The target is a Uma2 family endonuclease from Clostridiaceae: MEVKNLKPKVSLQEFNEFEKESDKPLEYINGYVYAKSFSSMAHNQIVTKINGEIQRQLRGKPCKVFSEQIEVILGENRVKPDVFIVCKQNDKFERIGQSFLTIPTIIFEVVSPSNASLDTVVKMDLYAKFGIREYNLVYQDGVIHKYILNEYGNYYFDKDYRKGEKYISSSMIGLTLDTEFIFEDLEF

The starting minibinder has 63 residues: PSEEALAELRRQPLELVNSGKLKSAVWGRDVAVVEADDGDDIITYHFYFENGILRVRKERRPA

Folding the sequences together gives this model.
Amino acid sequence: MEVKNLKPKVSLQEFNEFEKESDKPLEYINGYVYAKSFSSMAHNQIVTKINGEIQRQLRGKPCKVFSEQIEVILGENRVKPDVFIVCKQNDKFERIGQSFLTIPTIIFEVVSPSNASLDTVVKMDLYAKFGIREYNLVYQDGVIHKYILNEYGNYYFDKDYRKGEKYISSSMIGLTLDTEFIFEDLEF
Amino acid sequence: PSEEALAELRRQPLELVNSGKLKSAVWGRDVAVVEADDGDDIITYHFYFENGILRVRKERRPA
């Protein structure tokens, strides 16, 4: 059943009450509340490896990387990207409590079969609307699909990176990821 | 729907979400849809109101 058949919409106040009662992270997108399943071991390892590689490369720069549980505010929407990079604007990060108002430059979402349409349709449209320059879909079989925001506010597919190829960011000069490292040793 | 009934709409799907069998869960204000995997099949639970009473309908399909 498609999400857009759920009417009427949940208010932000109602979402905040949902979140207090949930053992799982919740996201609020276009008036609908989404529950994230618990991360698998492979999902968690991919997120951890991406985060670690980025963290080391951001030393001394006005940017930070976060994973999984940190909320980003996009207008009325509330998302918790698997990995995101946020950079200072006018020498500061804009926040409400523990949630970012500053728009991330780069987001990575590690796709699971159960949430594929959320990442590839719903979140892609949302992130384009809020001007996130680079959106990466990370598939657990060993490929990263990189999407770049064009001047018309739409993502275009730029390139994929398969295990063994060097991921190179289009939005942050010098930022790379070793896809062999990211996708190796994911059996448990 | 009463406020108590709306609270049940929030609570009942959360029990499925917290059980660890979740594939997806989405809430609207007076509906919810939950998908769960039982190994062989995908079960879709539809939560909705009929005459102010919370109802649940199940659909099953092969995984």
């Amino acid at each position: 059943m498609e999400v857009k058949n759920l009417k009427p919409k949940v208010s932000l106040q109602e979402f905040n009450e949902f979140e207090k009662e949930s053992d799982k992270p919740l996201e609020y997108i276009n008036g609908y509340v989404y529950a994230k399943s618990f991360s698998s071991m492979a999902h968690n390892q991919i997120v951890t490896k991406i985060n670690g590689e980025i963290q080391r490369q951001l030393r001394g720069k006005p940017c930070k990387v976060f994973s999984e549980q940190i909320e980003v505010i996009l207008g009325e929407n509330r998302v918790k990207p698997d990995v995101f990079i946020v950079c200072k604007q006018n020498d500061k990060f804009e926040r409400i409590g523990q949630s970012f108002l500053t728009i991330p430059t780069i987001i990575f979402e590690v796709v699971s079969p159960s949430n594929a349409s959320l990442d590839t349709v719903v979140k892609m449209d949302l992130y384009a609307k809020f001007g996130i320059r680079e959106y990466n879909l990370v598939y657990q079989d060993g490929v990263i699909h990189k999407y770049i925001l064009n001047e018309y506010g739409n993502y275009y597919f730029d390139k994929d990176y398969r295990k063994g190829e060097k991921y190179i960011s289009s939005s942050m000069i010098g930022l790379t990821l070793d896809t062999e490292f990211i996708f190796e040793d994911l059996e448990f | 729907p009463s406020e108590e009934a709306l609270a049940e709409l929030r609570r009942q799907p959360l029990e499925l979400v917290n059980s660890g069998k979740l594939k997806s869960a989405v809430w609207g204000r007076d509906v919810a849809v939950v998908e769960a995997d039982d190994g062989d099949d995908i079960i879709t639970y539809h939560f909705y109101f009929e005459n102010g009473i919370l109802r649940v309908r199940k659909e099953r399909r092969p995984a």

The site includes a target strand (Y32 to K36), a helix bearing E14, F18 and E21, and loop residues such as P8 to V10, S22 to K24, S37 and S114. All structures and binding effects here are computed, not measured. Every mutation is in the binder and is made on the current lead, initially the starting design.

Problem 1. Binder L14, in the first helix, touches target S22; loop residue L22 meets target K24 and S37; and V26, in the first strand, meets target V3, L6 and Y34. What do L14F, L22G and V26L do?

Solution. Computed binding goes down sharply, with no reliable placement on the target. Glycine may loosen the loop, or the larger side chains may fit poorly.

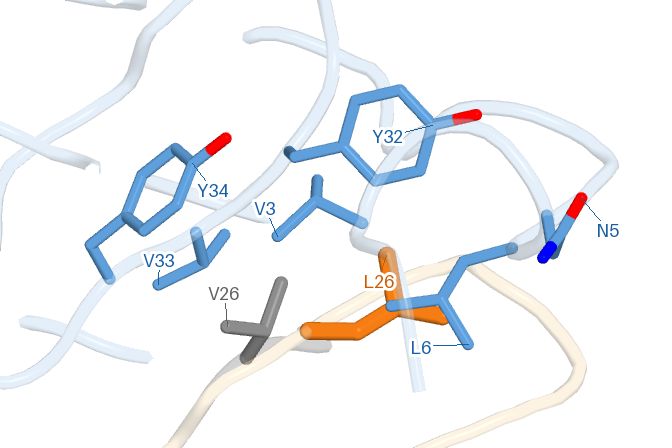
V26L is overlaid on the earlier pose near target V3, L6 and Y34, with the old side chain gray, the new orange and target residues blue. Each close-up shows one of several predicted models, with close polar atoms joined by dashes; some don't hold up in repeat predictions, and the text doesn't count them.

Problem 2. Binder R10 lies against target F18, A25 pairs backbones with target A35, and D30 touches target P8. How does a variant with R10Y, A25Y and D30Y fare?

Solution. It is far inferior by the score, and its position is uncertain. Three bulky rings may crowd the interface.

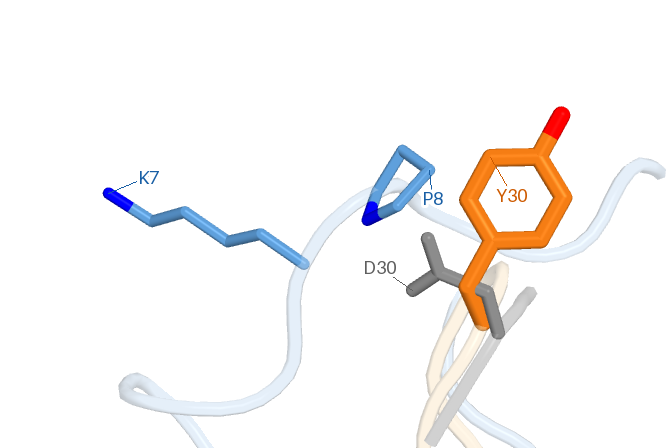
D30Y is overlaid on the earlier pose beside target K7 and P8.

Problem 3. In the binder's first strand, K23 hydrogen-bonds through its backbone to target S114, while W27 rests on target F18 and V33. What follows from K23H and W27D?

Solution. Computed binding drops steeply, and no dependable complex emerges. Aspartate probably suits this hydrophobic patch poorly, though K23H may contribute.

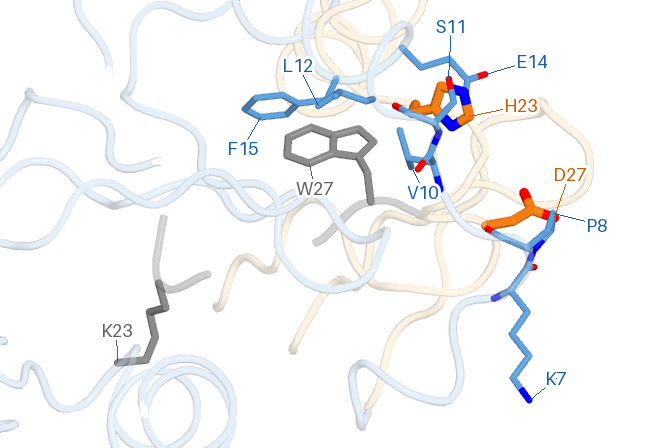
W27D and K23H are overlaid on the earlier pose, with target P8, V10 and E14.

Problem 4. Binder loop residue R29 contacts target P8 and forms a salt bridge with target E14. What if R29K joins L22F and A25I, at positions touching target K24, S37 and A35?

Solution. The variant is inferior by the score and cannot be placed reliably. Keeping the positive charge is not enough in this combination, but the cause is unresolved.

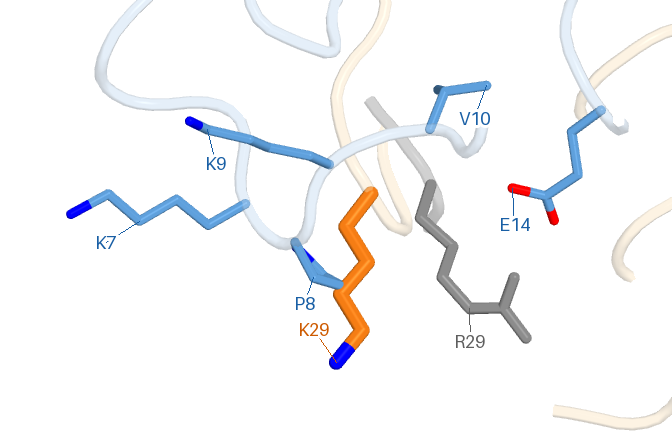
R29K is overlaid on the earlier pose near target P8 and E14.

Problem 5. R29N replaces the same salt-bridging arginine, and H46F alters a third-strand residue with no lasting target contact. What happens?

Solution. Computed binding goes far down, leaving no trustworthy pose. Losing the salt bridge may matter in this design, or H46F may disturb the binder's fold.

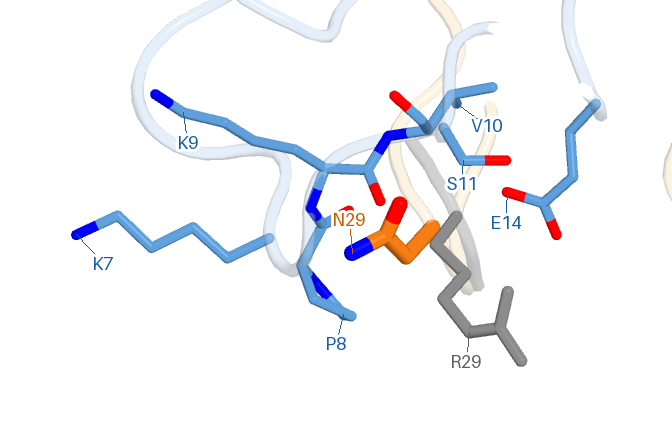
R29N is overlaid on the earlier pose near target P8, K9 and E14.

Problem 6. Binder E35 and D37, in the second strand, have no consistent target partners. What do E35Y and D37Y bring?

Solution. The variant is superior by the score and becomes the current lead. Binder Y37 grazes target S114, while Y35 still lacks a partner. Binder S19 and K23 gain backbone hydrogen bonds to target K24 and S37 respectively, as those to target S114 and P8 disappear. The benefit may therefore be indirect.

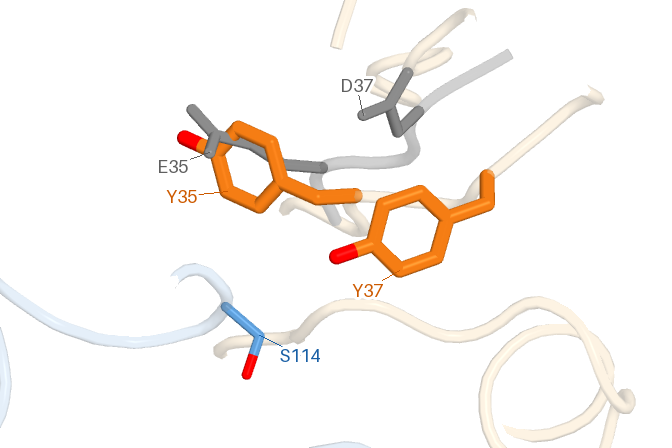
E35Y and D37Y are shown with target S114.

Problem 7. Binder S19 and K23 now bond to target K24 and S37, and W27 covers target F18 and V33. How do S19A, K23R and W27Y fare?

Solution. Computed binding falls heavily, with no convincing arrangement. Tyrosine may cover the patch less well than tryptophan, although its effect is not isolated.

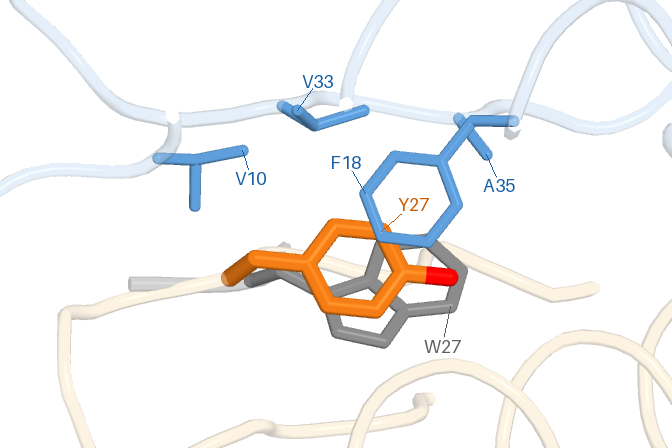
W27Y is overlaid on the earlier pose among target V10, F18, V33 and A35.

Problem 8. Binder L14 touches target E21 and S22, and A25 pairs with target A35. What comes of L14I with A25L?

Solution. By the score this variant is far inferior, and its placement is unclear. Isoleucine branches close to the backbone and may sit badly in the helix.

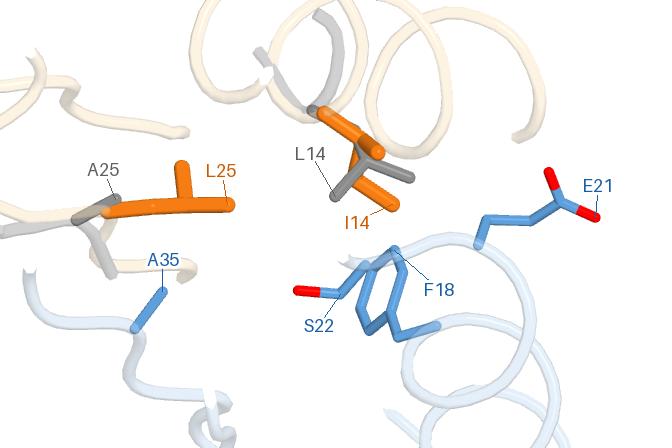
A25L and L14I are overlaid on the earlier pose near target F18, E21, S22 and A35.

Problem 9. Binder P13, in the first helix, has no stable target contact. What if P13L accompanies A25L, opposite target A35?

Solution. Computed binding goes up, and both mutations enter the current lead. Binder L13, L14 and V17 now meet target F18 as R10 leaves it, while L25 keeps its backbone pairing and rests against target A35. Replacing proline plausibly steadies the helix and extends a hydrophobic cluster. Since L25 is tolerated here, L14I looks the likelier cause of the previous loss.

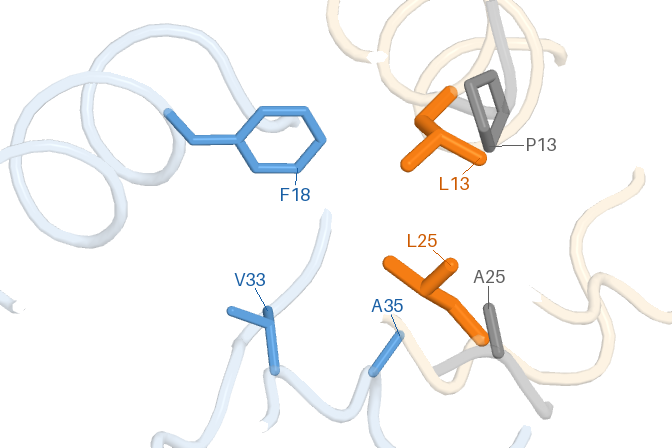
A25L and P13L are shown with target F18, V33 and A35.

Problem 10. Binder L13 touches target F18, and N18 hydrogen-bonds to the backbone of target E21 and D23. What do L13M and N18L do?

Solution. Computed binding goes down greatly, without a reliable complex. Leucine cannot make asparagine's side-chain hydrogen bonds, a likely contributor.

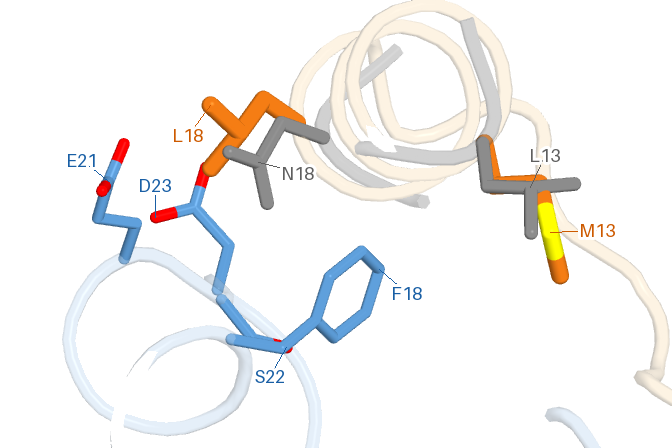
N18L and L13M are overlaid on the earlier pose beside target F18, E21, S22 and D23.

Problem 11. Binder R10 now forms a salt bridge with target E14, while S24 brushes target A35 and N115. How do R10E and S24A fare?

Solution. The variant is far inferior by the score, with no settled pose. Glutamate probably turns attraction to target E14 into repulsion, though S24A may also count.

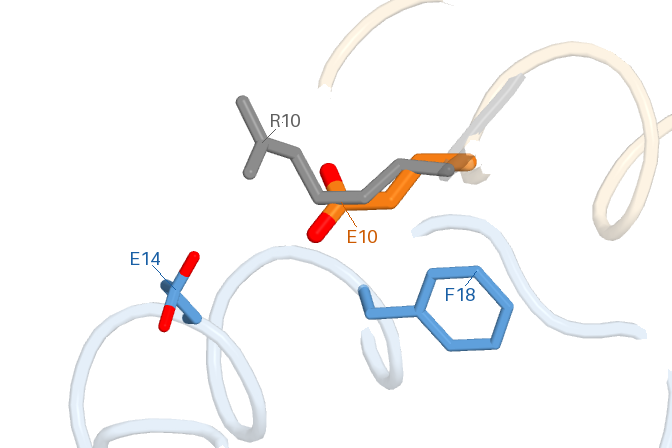
R10E is overlaid on the earlier pose near target E14 and F18.

Problem 12. Binder W27 spans target V10, F18 and V33, and R29 lies along target P8 and K9. What follows from W27L and R29E?

Solution. Computed binding plunges, and the new contacts are uncertain. Leucine may be too small to replace the tryptophan rings, but the charge reversal confounds this reading.

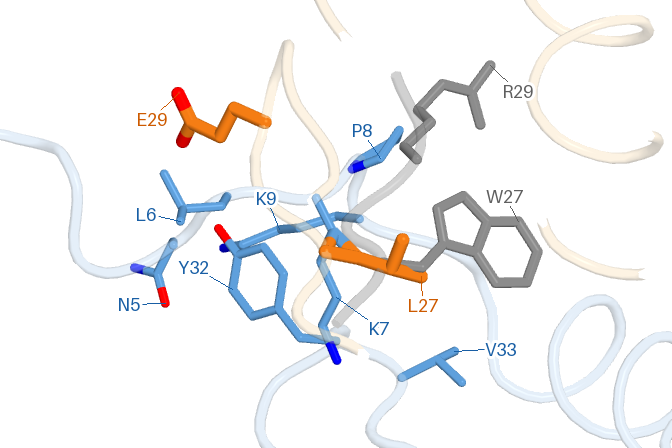
W27L and R29E are shown with target P8, K9, Y32 and V33.

Problem 13. Binder L22 leans on target K24, and K23 hydrogen-bonds to target S114. What do L22P and K23I do?

Solution. The result is far inferior by the score. Binder P22 meets target F38, while I23 touches target K24 and pairs backbones with target S37. Proline's rigidity or the lost bond to target S114 may outweigh new backbone bonds to target K24.

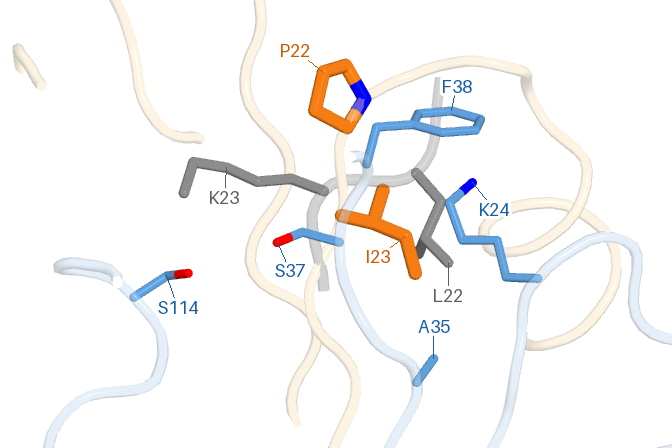
K23I and L22P are shown with target K24, S37, F38 and S114.

Problem 14. Binder L9 has no regular target partner, L25 sits against target A35, and R29 touches target P8 and K9. What about L9M, L25M and R29G?

Solution. Computed binding goes up, making this variant the current lead. Binder M25 reaches target F18 while keeping its contacts with target A35, M9 remains without a partner, and G29 only skims target K9 and V10. Binder V17 also bonds through its backbone to target K24. Flexible methionine may complete the hydrophobic cluster, but the three effects are not separated.

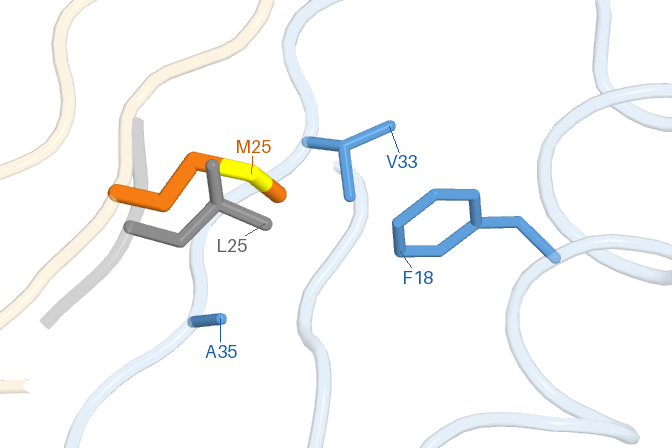
L25M is shown with target F18, V33 and A35.

Problem 15. Binder M25 touches target F18 and A35, and V26 touches target Y34. How do M25L and V26R fare?

Solution. This variant is inferior by the score. Binder R26 adds target Y32, but L25 misses target F18, and V17 loses its bond to target K24. Looser packing around target F18 may be responsible, as may the arginine.

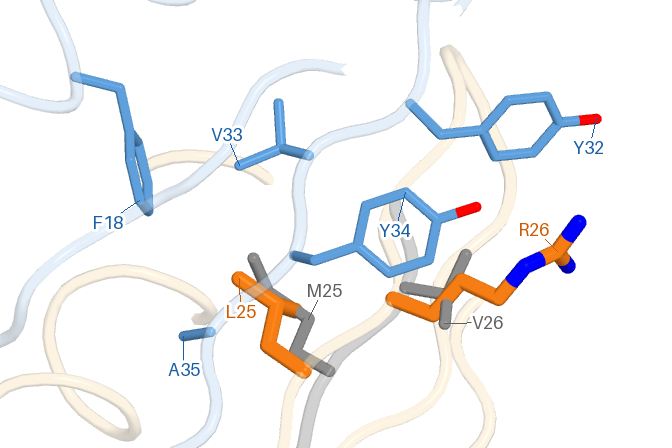
M25L and V26R are shown with target F18, Y32, Y34 and A35.

Problem 16. Binder L14 meets target F18, E21 and S22, M25 bridges target F18 and A35, and H46 has no steady partner. What do L14M, M25F and H46R yield?

Solution. Computed binding goes down. Binder M14 keeps the same partners, R46 gains none, and F25 adds target V33 and Y34. However, binder V17 loses its bond to target K24, and L22 leaves target A35 and K36. The rigid ring may displace its neighbours.

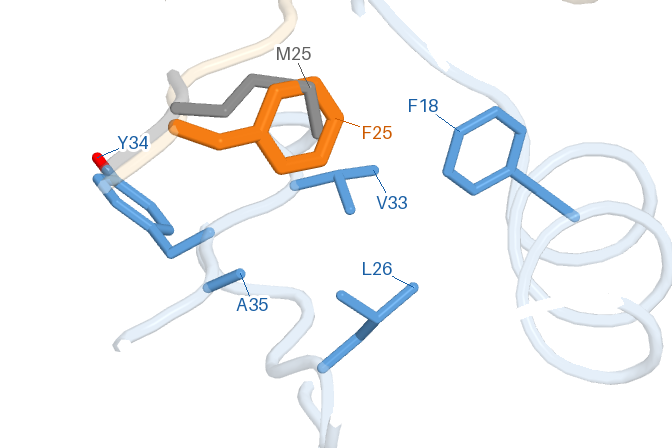
M25F is shown with target F18, V33, Y34 and A35.

The best design is the variant from Problem 14, far superior to the start by the score and with a confidently predicted interface. It carries L9M, P13L, A25M, R29G, E35Y and D37Y: PSEEALAEMRRQLLELVNSGKLKSMVWGGDVAVVYAYDGDDIITYHFYFENGILRVRKERRPA

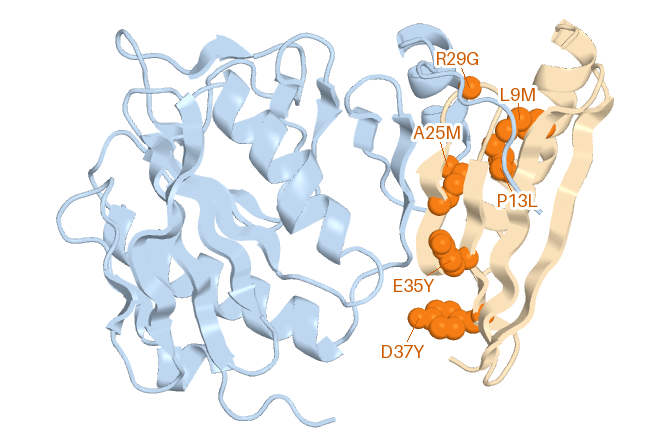
The final complex shows the target in pale blue and the binder in pale orange, with side chains that differ from the start as orange spheres.

The predictions favor a binder strand that pairs with target V33, A35 and S37, beside a hydrophobic cluster around target F18. On the binder, that cluster uses leucines at 13 and 14, valine at 17, flexible methionine at 25 and broad tryptophan at 27, flanked by hydrophobic L22 and V26. Polar anchors complete it: binder R10 offers positive charge to target E14, and binder N18 hydrogen-bonds to the target backbone.

The predictions disfavor variants with smaller residues at binder position 27, negative charge at 10, isoleucine at 14, leucine at 18, glycine or proline at 22, or aromatic rings at 25. Because every variant combines mutations, these preferences remain inferences.